Biochemist: The target is the NR LBD domain-containing protein of Meloidogyne enterolobii: MPAYGFKKNTLFLNDDKMIKWIEFTFTKSVAHFNRASLTKVEFALLIAIILSKSDAKDLTPEGKELLLNESIKYTKILLRYSQQRLGLIEGAQRLDECFRLINRSIEMNIL

The starting minibinder is: LEALVRARRGFIDAVERVEDSDDDDEEDEERLTDAAQRLAREFFRYYKKHRKHGGSRADISKFFFFIFFVLFFFLF

Structure prediction before any mutation:
């Protein structure tokens, strides 16, 4: 079978500024996320929450509403998952820790 | 619209499979990664569709976050 590393390079775009931004973000964000010891479930749900952030100023009201509803869905799943693993109080604290990771990542990218 | 809802359903199903599985992590984790990629693509399409005119760097930032996390999962 031919090697199928085909689309990974295509997905990263050929812009040198984007490549440097990705390397910077990877270096900074990996350290913070590794310290949190995220499970794969937590990682996937945090990605979905980041993707569904509704606070972009250039979205239509309809777009903001749908993204907020999606964010609420993923947040509820993450909370349930964390509380099932860690208990009612510690699970809520874990959710707060996860949101602090998101906020830190947003701060780095905005600035 | 229907594509984003379908991608969400596939993503949630993949999350639940990983939650329920202790021994078959590798297959379930690969399916979760694939579902997350599909979900991100549908969000990107939806975001482009519902963005105000004039262009925004918010789409690019969310795209880069997704690419970064996908690379992290695939490479390490």
């Amino acid at each position: 079978m031919p090697a199928y590393g085909f689309k990974k390079n295509t997905l990263f775009l050929n812009d040198d500024k984007m490549i440097k931004w990705i390397e910077f973000t990877f270096t900074k964000s990996v350290a913070h996320f590794n310290r949190a010891s995220l499970t794969k479930v937590e990682f996937a749900l945090l990605i979905a929450i980041i993707l569904s952030k509704s606070d972009a100023k250039d979205l239509t009201p309809e777009g903001k509403e749908l993204l907020l509803n999606e964010s609420i869905k993923y947040t509820k799943i993450l909370l349930r998952y964390s509380q099932q693993r860690l208990g009612l109080i510690e699970g809520a604290q874990r959710l707060d820790e996860c949101f602090r990771l998101i906020n830190r990542s947003i701060e780095m990218n905005i600035l | 619209l229907e594509a984003l809802v379908r991608a969400r359903r596939g993503f949630i199903d993949a999350v639940e499979r990983v939650e329920d599985s202790d021994d078959d992590d590798e297959e379930d984790e690969e399916r979760l990664t694939d579902a997350a990629q599909r979900l991100a693509r549908e969000f990107f399409r939806y975001y482009k569709k519902h963005r105000k005119h004039g262009g925004s760097r918010a789409d690019i930032s969310k795209f880069f976050f997704f690419i970064f996390f996908v690379l992290f999962f695939f490479l390490f």

Structural biologist: Every structure and binding outcome here is computed, not measured.

Biochemist: Following p.Glu29Asn, how does the binder compare with the starting design?

Structural biologist: It is predicted to bind better and becomes the parent. Residue 29, in binder helix 2, loses its salt bridge to target Lys40 but still touches it. The binder repositions, and helix 3 gains contacts with target Phe12, Met18 and Ile50, which may outweigh the lost charge pair.

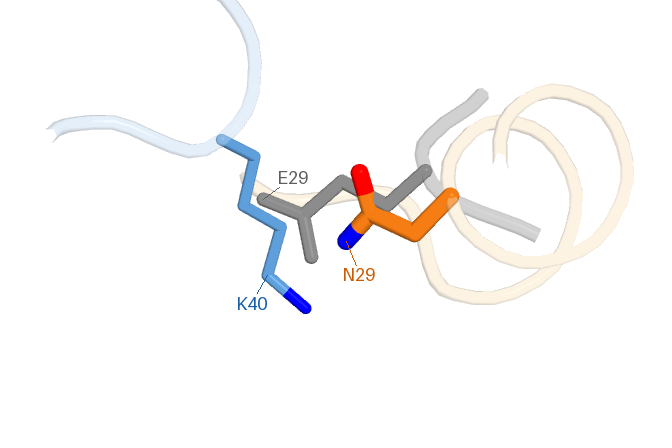
Replacement p.Glu29Asn beside target Lys40, with the old side chain gray, the new one orange and target residues blue. Here and below, any dashes link polar atoms that lie close in one sampled model; the discussion ignores those that don't recur across predictions.

Biochemist: Does p.Phe43Met tighten or loosen the modelled complex?

Structural biologist: It loosens it, so the parent stays. Phe43, in helix 2, lies against target Leu51, Ser52, Leu67, Glu70 and Tyr74. Methionine loses Leu67 and Tyr74, suggesting that a broad ring fills this site better than a flexible chain.

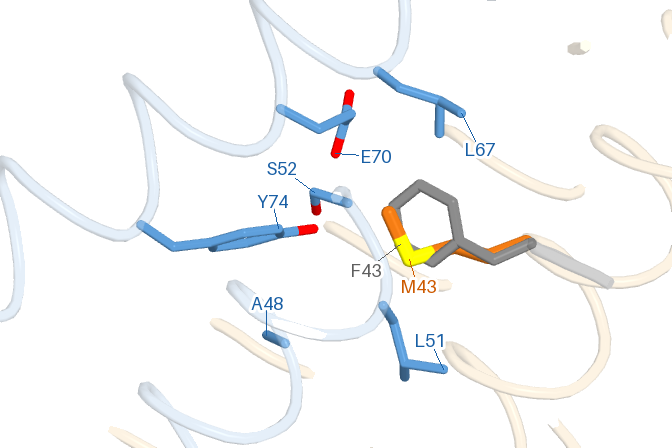
Replacement p.Phe43Met with target Leu51, Ser52, Leu67, Glu70 and Tyr74.

Biochemist: Is binding preserved, improved or reduced following p.Leu39Gln?

Structural biologist: Greatly reduced, the prediction says, with no reliable placement of the binder. Leu39, in helix 2, only grazes target Ala48 and Tyr74, so its contacts hardly explain this. Perhaps a polar amide disrupts hydrophobic packing that supports the interface.

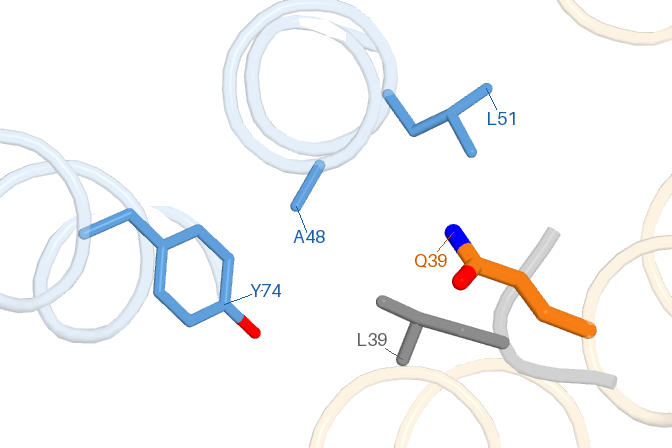
Replacement p.Leu39Gln near target Ala48, Leu51 and Tyr74.

Biochemist: How does a mutant with p.Leu4Met, p.Glu19Arg and p.Leu39Val compare?

Structural biologist: Predicted binding is far worse, again without a dependable arrangement. In the parent's helix 1, Leu4 brushes target Leu66 and Glu19 meets target Tyr81. The charge reversal could hurt, as could shortening Leu39, but their effects can't be separated.

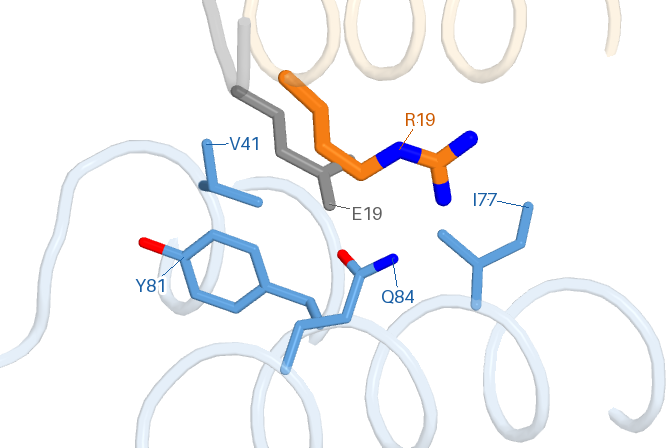
Replacement p.Glu19Arg near target Val41, Ile77, Tyr81 and Gln84.

Biochemist: What does p.Tyr46Trp do to the modelled complex?

Structural biologist: It leaves it about as tight, and the parent stands. The larger ring, in helix 2, keeps target Gly63, Leu66 and Leu67 and adds Leu59. Losses elsewhere may offset that, including binder Tyr47's hydrogen bond to the backbone of target Lys53.

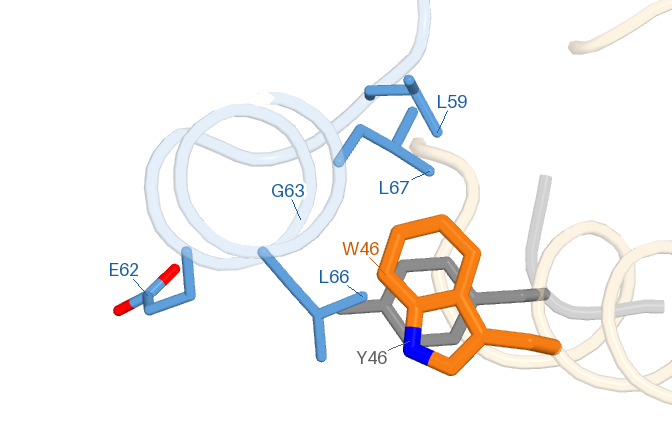
Replacement p.Tyr46Trp with target Leu59, Gly63, Leu66 and Leu67.

Biochemist: Is binding preserved with p.Phe43Met, p.Lys52Leu and p.Phe69Met together?

Structural biologist: It is predicted to fall sharply. Met43 retains only target Leu51 and Ser52. Loop residue Leu52 keeps the backbone hydrogen bond to target Asp58 but loses Leu59 and Thr60, while Met69, in helix 3, newly reaches target Phe33 and Phe43. The binder also moves. Met43 probably contributes, being unfavorable alone.

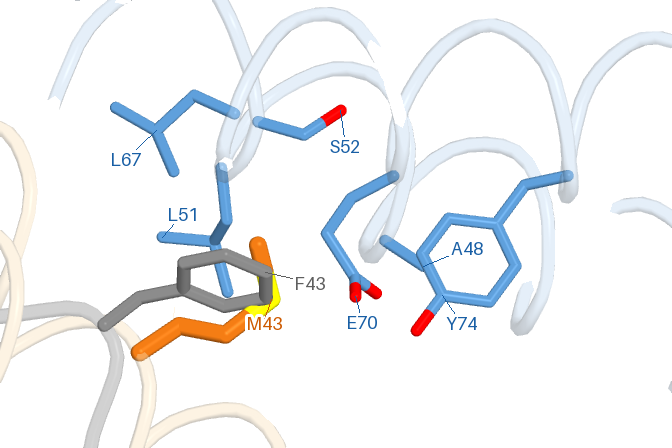
Replacement p.Phe43Met with target Leu51, Ser52, Leu67, Glu70 and Tyr74.

Biochemist: How does p.Leu39Phe compare with the parent?

Structural biologist: It is expected to bind far worse, and its position on the target is uncertain. Phenylalanine is hydrophobic too, so that property alone seems insufficient. The space beside target Ala48 and Tyr74 may require leucine's size and shape.

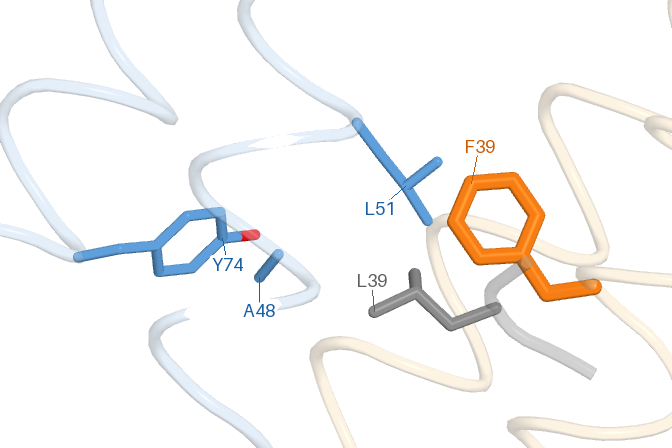
Replacement p.Leu39Phe near target Ala48, Leu51 and Tyr74.

Biochemist: Do p.Leu39Ala, p.Arg57Trp and p.Phe73Tyr tighten or loosen the complex?

Structural biologist: They loosen it greatly in the model, leaving no trustworthy placement. Arg57 and Phe73, in helix 3, have no consistent target partner in the parent. I suspect Ala39, since every replacement of Leu39 so far accompanies this result, but it isn't isolated.

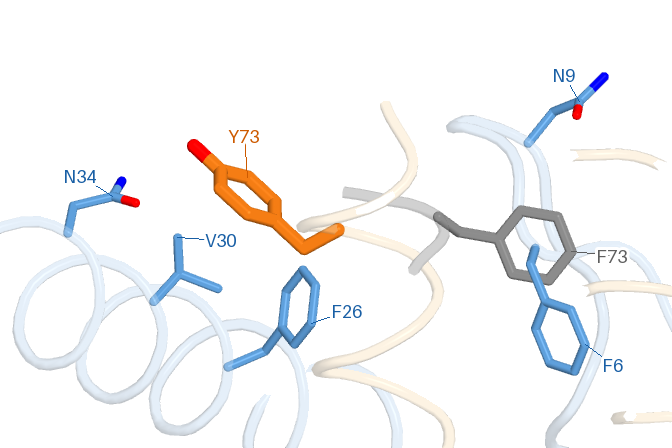
Replacement p.Phe73Tyr near target Phe26, Val30 and Asn34.

Biochemist: What happens to binding following p.Leu1Asp, p.Arg51Ser and p.Lys52Leu?

Structural biologist: It is predicted to improve, and this mutant becomes the parent. In the loop after helix 2, Ser51 hydrogen-bonds to target Asp58, which arginine merely rested against. Leu52 keeps lysine's backbone bond to Asp58 and its contacts with target Leu59 and Thr60. Asp1 gives up a faint contact with target Leu66, and the binder shifts. The short hydroxyl side chain may help anchor the loop, though no single replacement can be credited.

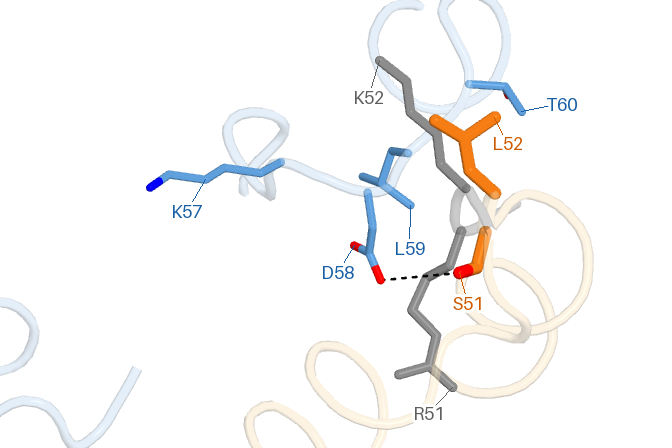
Replacements p.Lys52Leu and p.Arg51Ser with target Lys57, Asp58, Leu59 and Thr60.

Biochemist: How does p.Leu71Ile compare with this parent?

Structural biologist: Predicted binding is comparable, so it isn't kept. Leu71, in helix 3, has no lasting target contact. With the binder repositioned, isoleucine just skims target Val30 and Ile47, apparently too lightly to matter.

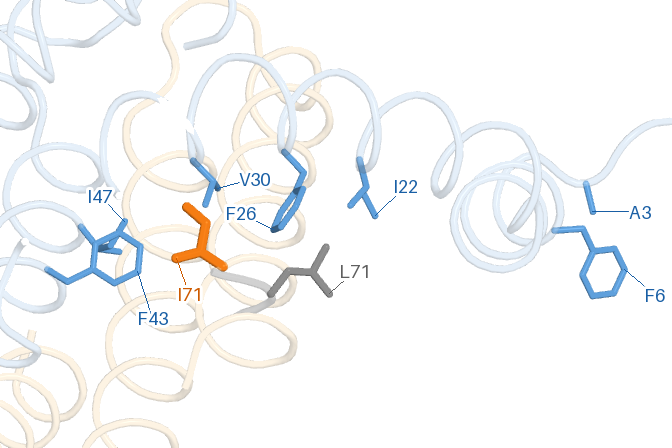
Replacement p.Leu71Ile near target Phe26, Val30, Phe43 and Ile47.

Biochemist: Do p.Arg8Gln, p.Asn29Val and p.Phe76Trp tighten or loosen the modelled complex?

Structural biologist: They loosen it considerably. Arg8, in helix 1, forms a salt bridge with target Glu70 and lies along Lys73 and Tyr74, whereas glutamine only brushes Leu67 and Tyr74. Val29 still meets target Lys40, but terminal Trp76 loses phenylalanine's light touch there. The binder moves, and its Tyr47 loses hydrogen bonds to the target backbone. Losing the salt bridge is one plausible cause.

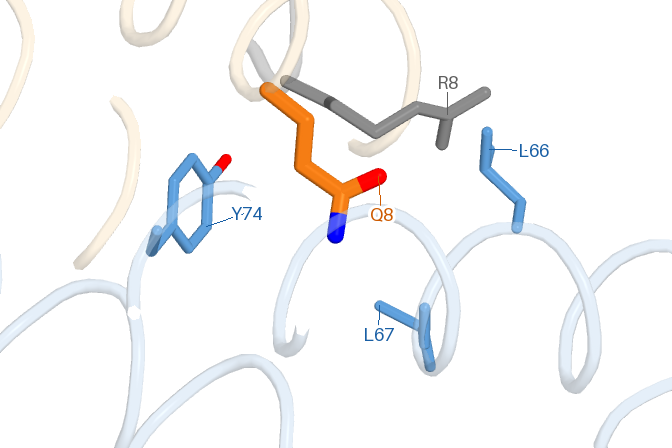
Replacement p.Arg8Gln near target Leu66, Leu67 and Tyr74, with the old binder laid onto the new pose.

Biochemist: Is binding preserved, improved or reduced following p.Phe69Met alone?

Structural biologist: Preserved, by prediction, and the parent is unchanged. Binder residue 69 trades target Phe43 for Phe33, seemingly an even exchange of hydrophobic partners.

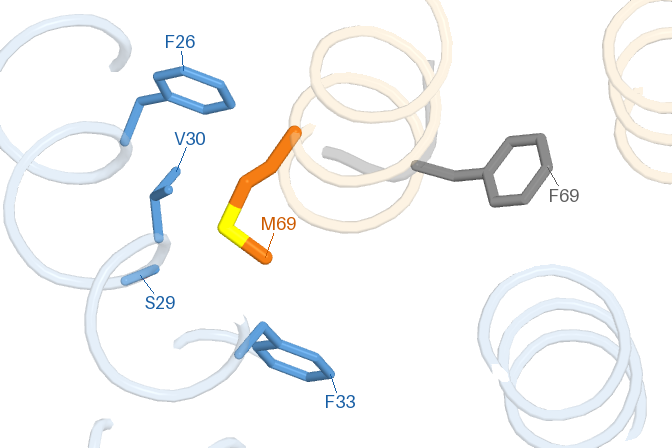
Replacement p.Phe69Met near target Phe26, Val30 and Phe33, with the old binder laid onto the new pose.

Biochemist: How does the binder compare following p.Val70Leu, p.Leu71Ile and p.Phe73Tyr?

Structural biologist: It is predicted to bind better, and all three carry forward. Leu70 reaches target Phe43 and Ile47, where valine made no regular contact. Ile71 settles against Ile47, and Tyr73 moves from target Phe43 to Phe26 and Val30 as the binder shifts. Helix 3 appears to cover this hydrophobic surface more fully. Ile71 alone made little difference, so the gain probably needs one or both of the others.

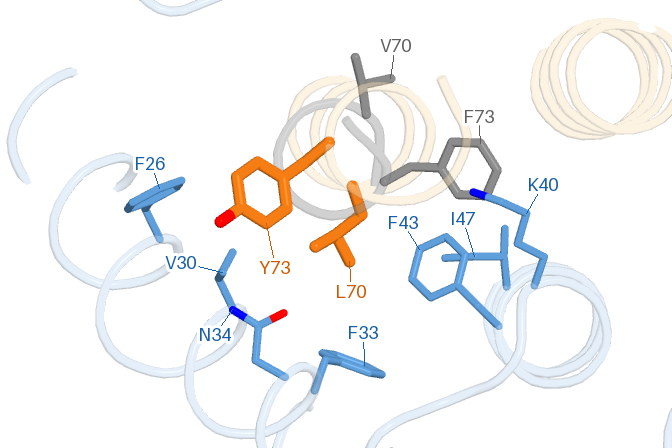
Replacements p.Phe73Tyr and p.Val70Leu with target Phe26, Val30, Phe43 and Ile47.

Biochemist: In the model, does p.Phe66Gln tighten or loosen the complex?

Structural biologist: It tightens it, giving a new parent. Phe66, in helix 3, lies against target Trp21, Thr25, Ser29 and Ile110. Glutamine exchanges that packing for a hydrogen bond to the backbone of Ile110. An amide may suit this spot by the end of the target chain because it can satisfy a polar backbone group.

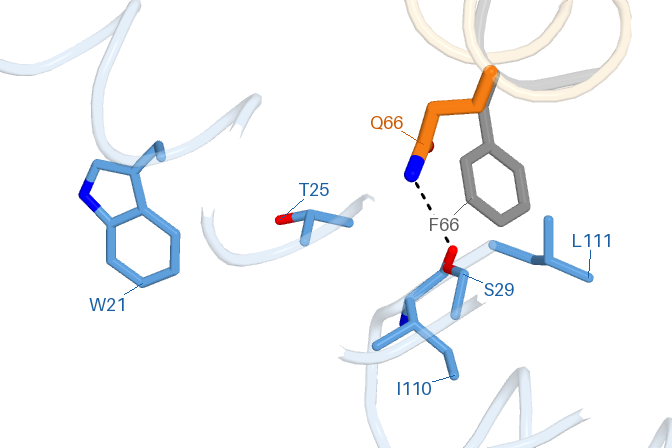
Replacement p.Phe66Gln with target Trp21, Thr25, Ser29 and Ile110.

Biochemist: What becomes of binding with p.Arg8Asn, p.Tyr46Leu and p.Tyr47Ile?

Structural biologist: The prediction is reduced binding. Asn8 hydrogen-bonds to target Tyr74 but lacks the Glu70 salt bridge. Leu46 keeps target Leu66 and loses Leu67, and Ile47 only grazes target Leu51 and Leu59, where tyrosine sat against Leu59. Shorter reach may matter at any of these positions.

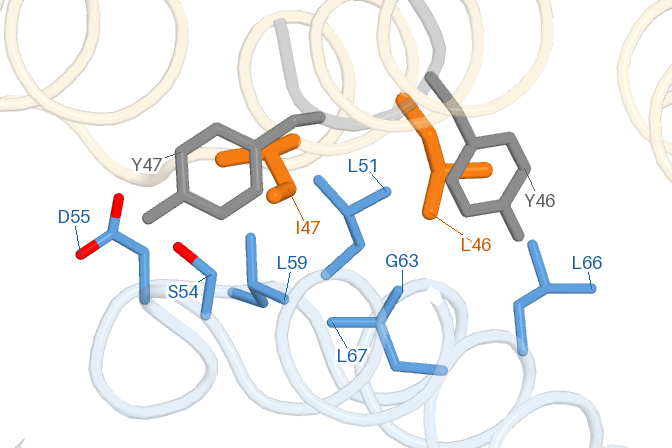
Replacements p.Tyr47Ile and p.Tyr46Leu near target Leu51, Leu59, Leu66 and Leu67.

Biochemist: How does a mutant with p.Leu32Ile, p.Phe63Tyr and p.Leu75Val compare?

Structural biologist: It is expected to bind far worse. Ile32, in helix 2, still meets target Ala44. In helix 3, Tyr63 loses target Ile50, and Val75 keeps target Phe43 but loses Ala44 and Lys40, including a backbone hydrogen bond. The binder shifts, and its Phe74 leaves target Val30, Phe33 and Asn34. Helix 3 seems to be dislodged, though the responsible replacement is unclear.

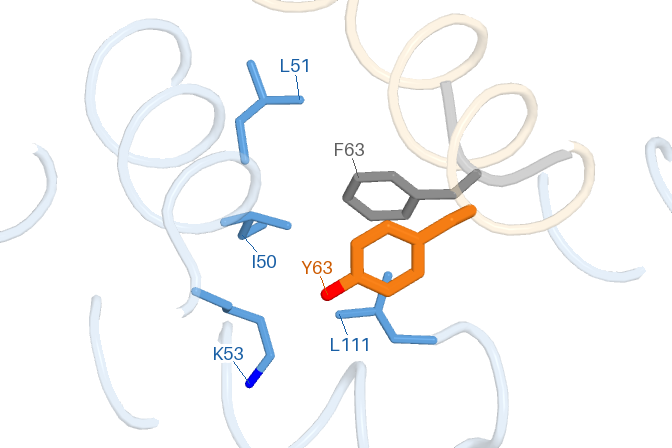
Replacement p.Phe63Tyr near target Ile50, Leu51, Lys53 and Leu111.

Biochemist: Which design comes out best overall?

Structural biologist: The parent carrying p.Leu1Asp, p.Glu29Asn, p.Arg51Ser, p.Lys52Leu, p.Phe66Gln, p.Val70Leu, p.Leu71Ile and p.Phe73Tyr. It is predicted to bind far better than the start, with a confidently modelled interface.

Its sequence is: DEALVRARRGFIDAVERVEDSDDDDEEDNERLTDAAQRLAREFFRYYKKHSLHGGSRADISKFFFQIFFLIFYFLF

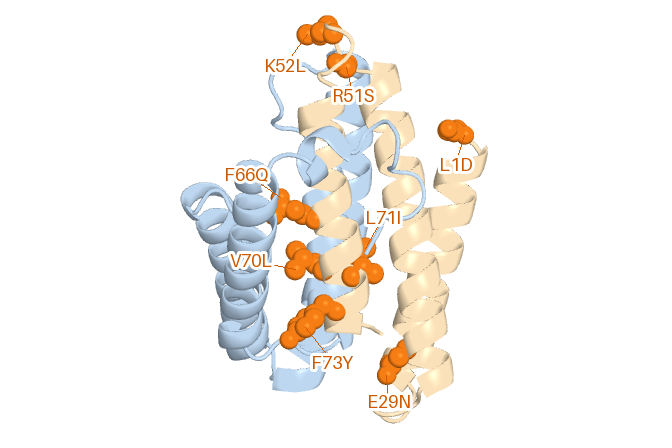
The final complex, with the target pale blue, the binder pale orange and side chains that differ from the start as orange spheres.

Biochemist: What does this target want from a binder?

Structural biologist: The predictions favor broad hydrophobic coverage with a few polar anchors. Binder Phe11 covers target Ala44, Leu45, Ala48 and Tyr74, while Phe43 and an aromatic residue at 46 cover the patch around target Leu51, Leu66 and Leu67. In helix 3, they favor Phe63 against target Ile50, and large hydrophobic side chains at 70, 71, 73, 74 and 75 across target Phe26, Val30, Phe43 and Ile47.

The favored polar pattern is asparagine at binder position 29, glutamine at 66 for the backbone of target Ile110, Arg8 and Glu19 pairing with target Glu70 and Arg80, and a loop whose backbone bonds to target Asp58 and Thr60.

They argue most strongly against replacing binder Leu39, despite its light contact, and also against methionine at 43. Shortening binder Arg8, Tyr46, Tyr47 or Leu75, or putting tyrosine at 63, looks risky too, though that evidence comes only from combined replacements.